The target is an ASCH domain-containing protein from Caudoviricetes: MMKALSIRQPWAWLIVQGYKKIENRTWDTKKRGRFLVHASSKRPSDHDMQAAKEICDSLNIALPEKQEFVLGSIVGYATVCGTVTQSDDPFFFGPVGIQLKDCRAVEPIRFKGALSFFNTPYCVIGGKVVQSPRC

The starting binder is a 120-residue nanobody (VHH): QLQLVESGGGLVQAGGSMRLSCAASGTDRILLMGWHRQAPGKQRELVARIVKRITFYDDSVKGRFTISRDNTKNTVYLQMNSLKVEDTAVYYCAALAFPSGSYSTFTMYWGQGTQVTVSS

This is the structural model for those sequences.
């Protein structure tokens, strides 16, 4: 069983595309290793779209339109490699930054989100998210 | 909440220099800060923006204006050199920020503006 974390769009997309390598939370975590990126079912807020657009324009990243984002689904995976409370990363808003590496997008799988890191019946085999008893 | 207070505007002759300051106070965490301007009869336009150490400038000011930020004072500056009459405008400080304890609700804050007048 691999854990997942629900992240609102457009931030989930930015992570799985490899542009955003830090996730902002009000809580710290000892979790390390791979997790599934779950795109929240909540539509992106106009304020989050504005913030993402400002950062992406400054970094020459082409951000999709608000309505193009996949919601309520597992959309990729990433690896937690640390946490920080200060960072120069333009995607770090704090107060805690969960540092990420090896971010990849996958074919979306509809799945209901939950708070914090939550269990799923999935794992990653050969770069694909699969459901297996051996996970 | 965040409040932005600009200072440093006034009258300057063409070719001159001026430095604007914007002090931010409040509990919200600041993502980015910037300067916009509104010339008489025109729409407000972005002049410069800073996100961490990444800066952006409108083409009309590139090479003449420099944005910088002092995180210890929560203050952003706009150094304006080689000023032209067409730089005459009200200059507004802007910040995109969110409440402490939350990252999912950004709010754009504006200062009251400071007049910059460049005379020939």

The site includes a helical stretch of the target from H47 to L59, a loop from S87 to P95, and W11 and E23 to T26. It mixes nonpolar surface (A51, I55, P90, F93) with acidic side chains (D48, E54, D88). Numbering is sequential along each chain, with no antibody scheme.

All structures and binding effects here are computed predictions, and none is measured. Each change is made on the working design, the best one so far.

## Design 1: R49Y

With R49Y in CDR2, predicted binding is weaker. The binder's R49 forms a salt bridge with target E54 and a hydrogen bond to S58. Tyrosine cannot keep the salt bridge, but the variant has no reliable pose to show what replaces it. The starting sequence remains the working design.

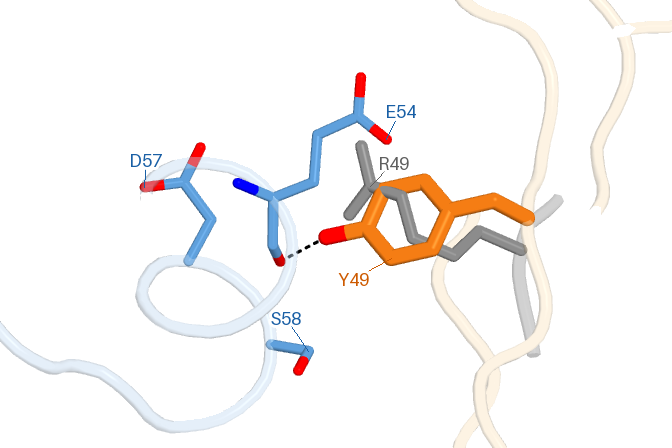
R49Y beside target E54, D57 and S58, with the old side chain gray, the new one orange and target residues blue. Each close-up shows one of several predicted models, with close polar atoms joined by dashes; the text follows the consensus of the predictions, so the two can differ.

## Design 2: S104M

S104M in CDR3 leaves predicted binding about the same. Serine only grazes target S45 and D48, and methionine only grazes D48, so the longer chain seems to add little. Binder Y103 loses its packing against target N24. The change is not kept.

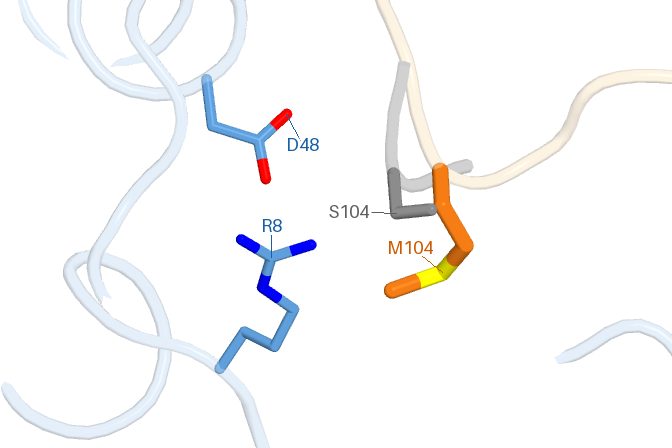
S104M with target R8 and D48.

## Design 3: S102T

Predicted binding is essentially unchanged by S102T in CDR3. Neither serine nor threonine holds a consistent contact with the target, which probably leaves the extra methyl group nothing to act on. S102 stays.

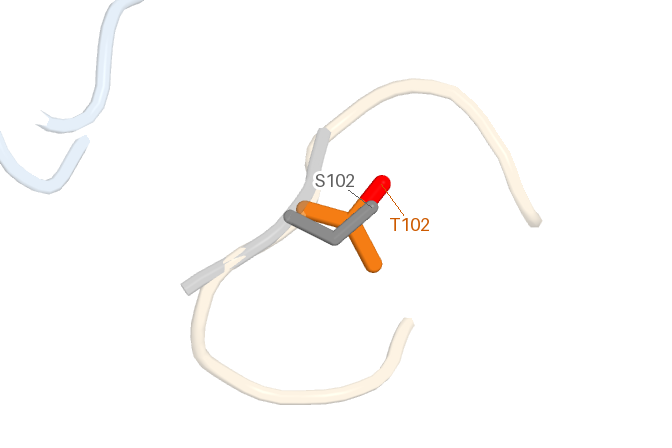
S102T, with no target residue near enough to draw.

## Design 4: L32Y

L32Y in CDR1 weakens predicted binding. Leucine rests against target E54 on the helix, while the tyrosine variant cannot be placed with confidence. The aromatic ring may be too bulky here, and the change is dropped.

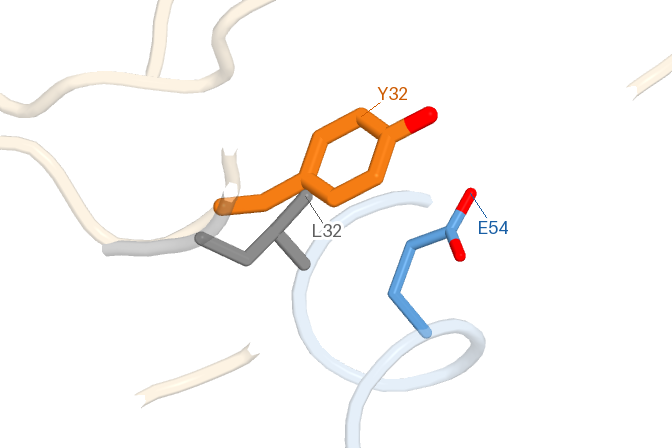
L32Y next to target E54.

## Design 5: L96S

Predicted binding is weaker with L96S in CDR3. Leucine covers target A51, a nonpolar spot on the helix. The variant's pose is uncertain, but a small polar serine would probably leave that spot less buried. L96 is retained.

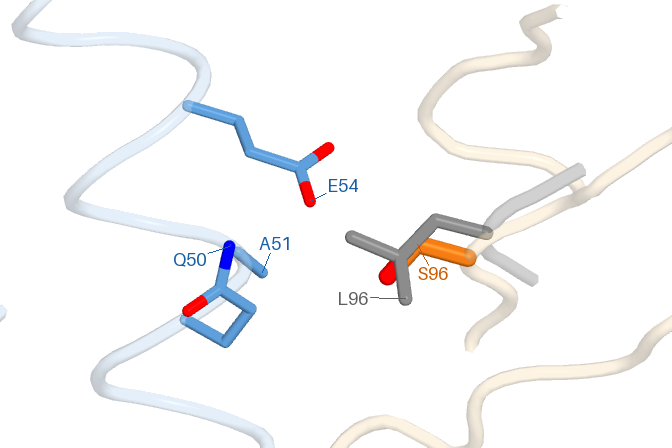
L96S with target Q50, A51 and E54.

## Design 6: K52F

K52F in CDR2 makes predicted binding much weaker. Lysine hydrogen-bonds to the backbone of target S87 and F92 while lying along D88, D89 and P90. No dependable pose emerges for phenylalanine, whose inability to donate those bonds is a likely cause. K52 stays.

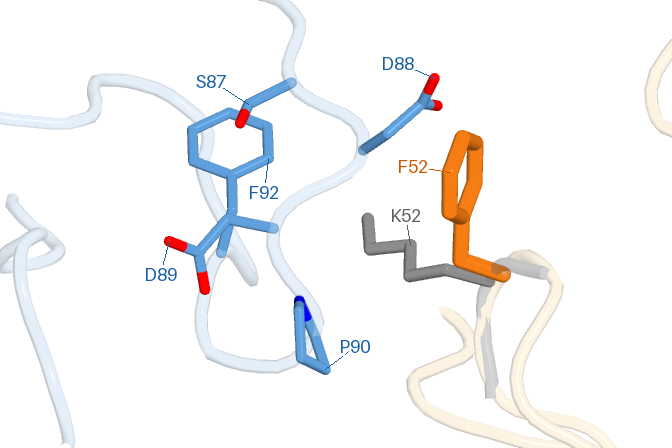
K52F laid onto the earlier design's pose, with target S87, D88, D89, P90 and F92.

## Design 7: F106L

With F106L in CDR3, predicted binding weakens. The binder's F106 sits among target W11, H47, A51 and F93, and its backbone hydrogen-bonds to H47. Leucine's placement is unresolved, but it plausibly fills this largely aromatic site less well than a flat ring. The change is set aside.

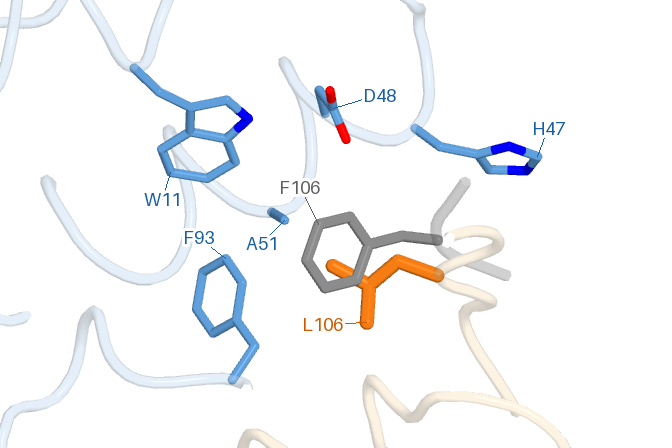
F106L among target W11, H47, D48, A51 and F93.

## Design 8: R53Y

R53Y in CDR2 gives weaker predicted binding. Arginine forms a salt bridge with target D88 on the loop. The variant has no trustworthy pose, though losing that charge pair is a reasonable explanation. The working design keeps R53.

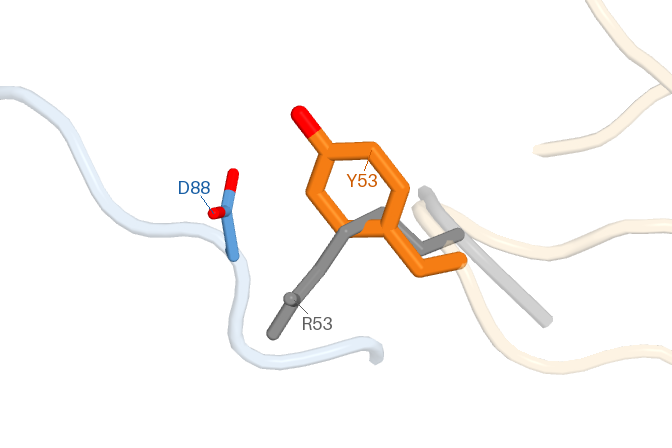
R53Y beside target D88.

## Design 9: L32I

Predicted binding is stronger with L32I in CDR1. Isoleucine lies against target E54 just as leucine does, and binder Y103 loses contact with target N24, so the contacts do not explain the gain. Branching closer to the backbone may simply fit this position better than leucine or tyrosine. L32I enters the working design.

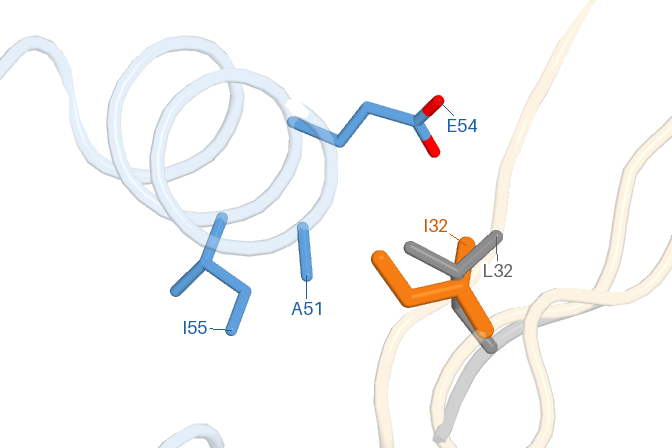
L32I with target A51, E54 and I55.

## Design 10: R49Y

R49Y, now made alongside I32, gives much stronger predicted binding. Arginine here packs against target E54 and forms a salt bridge with it. Tyrosine keeps the packing and hydrogen-bonds to the E54 backbone instead.

Contacts also shift elsewhere. Binder T105 gains packing with target S45 and D48, and the backbone of binder M108 bonds to target H47. Binder I32 and L96 lose contact with target E54, as does binder I54 with target L59.

The same change weakens predicted binding in design 1, and only L32I separates the two backgrounds. Tyrosine's value therefore depends on position 32, perhaps because isoleucine lets the binder settle differently along the helix. The working design now carries L32I/R49Y.

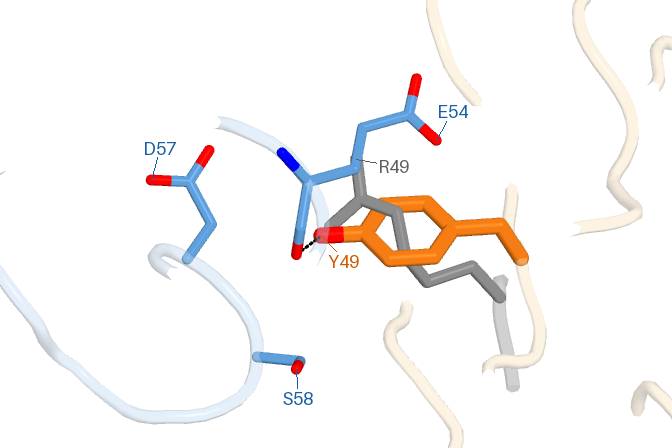
R49Y with target E54, D57 and S58.

## Design 11: K52H

Predicted binding is far weaker with K52H. Lysine still bonds to the backbone of target S87 and F92 and runs along D88 to P90, whereas the histidine variant has no settled pose. Like phenylalanine, histidine probably lacks the flexible reach and steady positive charge that suit this acidic loop. K52 stays.

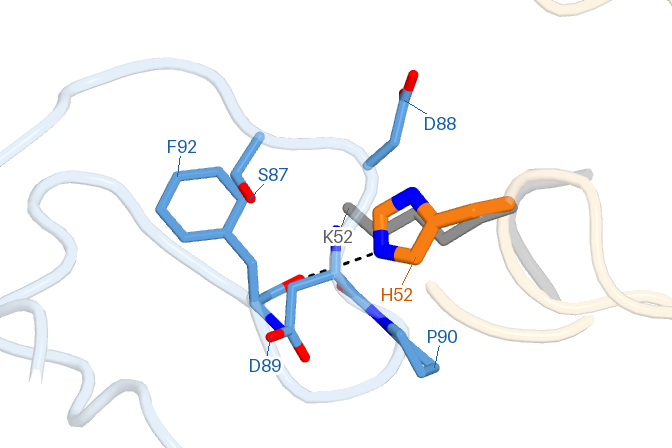
K52H with target S87, D88, D89, P90 and F92.

## Design 12: F106D

F106D sharply weakens predicted binding. Phenylalanine contacts target W11, H47, D48, A51 and F93, with hydrogen bonds from its backbone to H47 and D48. The variant cannot be reliably positioned. Aspartate would remove the ring and bring negative charge near target D48, both likely costs. F106 is retained.

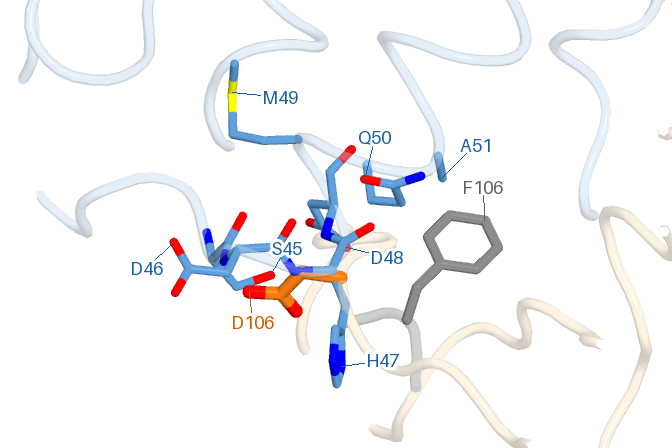
F106D laid onto the earlier design's pose, with target S45 through A51.

## Design 13: R29G

R29G in CDR1 makes little difference to predicted binding. Arginine hydrogen-bonds to the backbone of target F93, and glycine makes no lasting contact. Binder F98 gains packing against F93, which may offset the loss, or the bond may contribute little. The change is not carried forward.

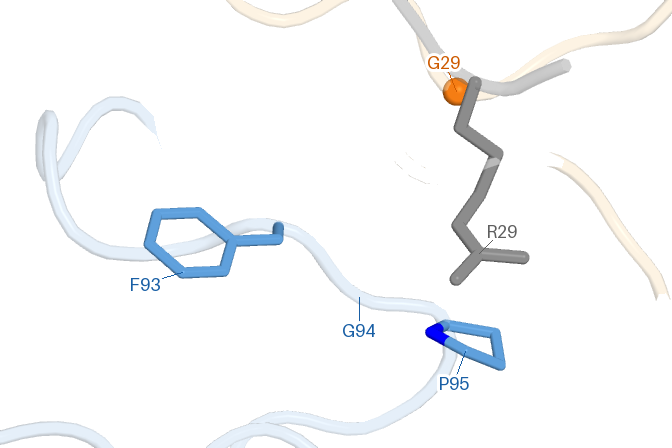
R29G near target F93, G94 and P95.

## Design 14: L31I

L31I in CDR1 strengthens predicted binding. Leucine touches target I55 and F93, while isoleucine keeps only F93. Binder I32 takes up the I55 contact and binder F98 gains one with F93, although the backbone bond from binder M108 to target H47 disappears. The benefit may come from better shared packing over this nonpolar patch. L31I joins the working design.

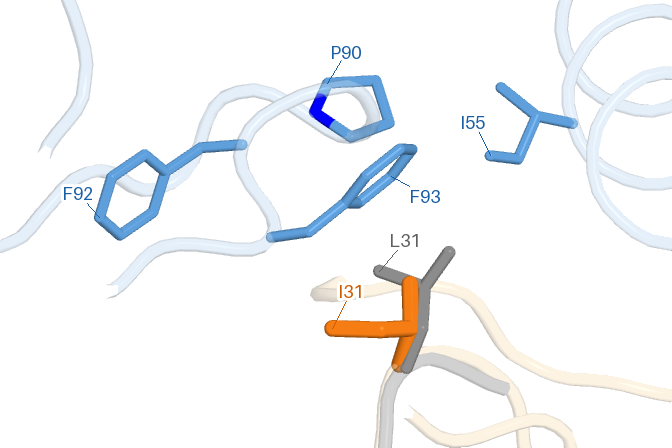
L31I with target I55, P90, F92 and F93.

## Design 15: F98V

With F98V in CDR3, predicted binding is stronger. Phenylalanine packs against target F93, which valine only brushes. Meanwhile binder R29 gains a hydrogen bond to the backbone of target G94, and binder Y103 regains packing with target N24. Binder F106 loses its backbone bond to target H47. The smaller side chain may give its neighbors room to approach the target. F98V is kept.

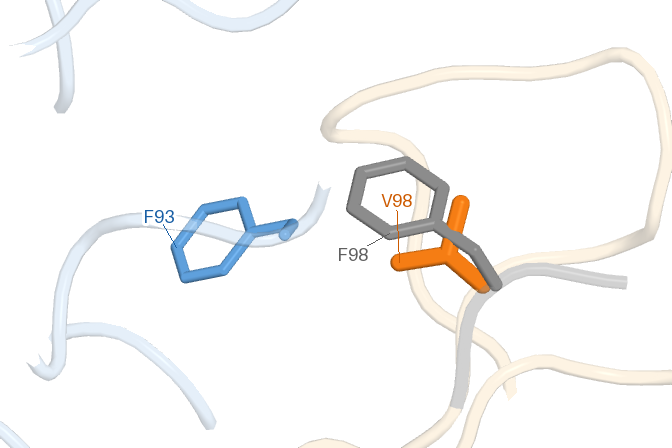
F98V beside target F93.

## Design 16: Y103G

Y103G in CDR3 leaves predicted binding much weaker. Tyrosine lies against target N24 and R25 on a strand and hydrogen-bonds to R25. The glycine variant's pose is uncertain, but removing the side chain probably forfeits those contacts and may loosen CDR3. Y103 stays.

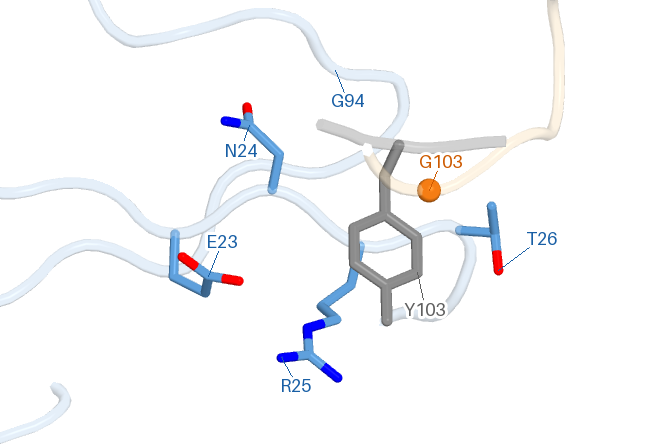
Y103G with target E23, N24, R25, T26 and G94.

## The final design

The best of the series is design 15, carrying L31I/L32I/R49Y/F98V. Its predicted binding is much stronger than that of the start, and its interface is modelled with confidence.

Its sequence is: QLQLVESGGGLVQAGGSMRLSCAASGTDRIIIMGWHRQAPGKQRELVAYIVKRITFYDDSVKGRFTISRDNTKNTVYLQMNSLKVEDTAVYYCAALAVPSGSYSTFTMYWGQGTQVTVSS

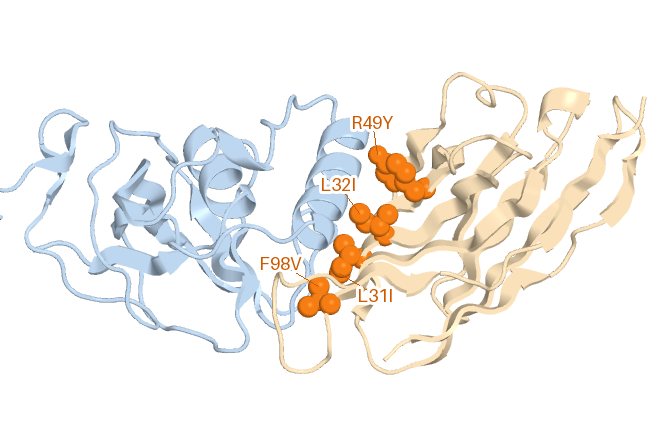
The whole final complex, with the target pale blue, the binder pale orange and side chains that differ from the start as orange spheres.

## What this target wants from a binder

At the target's acidic loop, the predictions favor long, positively charged side chains: binder K52 to reach the backbone of S87 and F92, and binder R53 to pair with D88. In CDR3 they favor aromatic anchors, with F106 among target W11, H47, A51 and F93, and Y103 against target N24 and R25.

Over the target's helix and F93, the predictions favor branched nonpolar residues, namely binder I31, I32 and L96. Tyrosine at binder position 49 suits target E54 when position 32 is isoleucine, but does worse than arginine when it is leucine, so these positions are best judged together. At position 98, valine is preferred to phenylalanine despite making less contact. The changes tried at 29, 102 and 104 matter little.

The predictions argue against replacing the binder's K52 or R53 with an aromatic ring, putting tyrosine at 32 or serine at 96, and removing the ring at 103 or 106.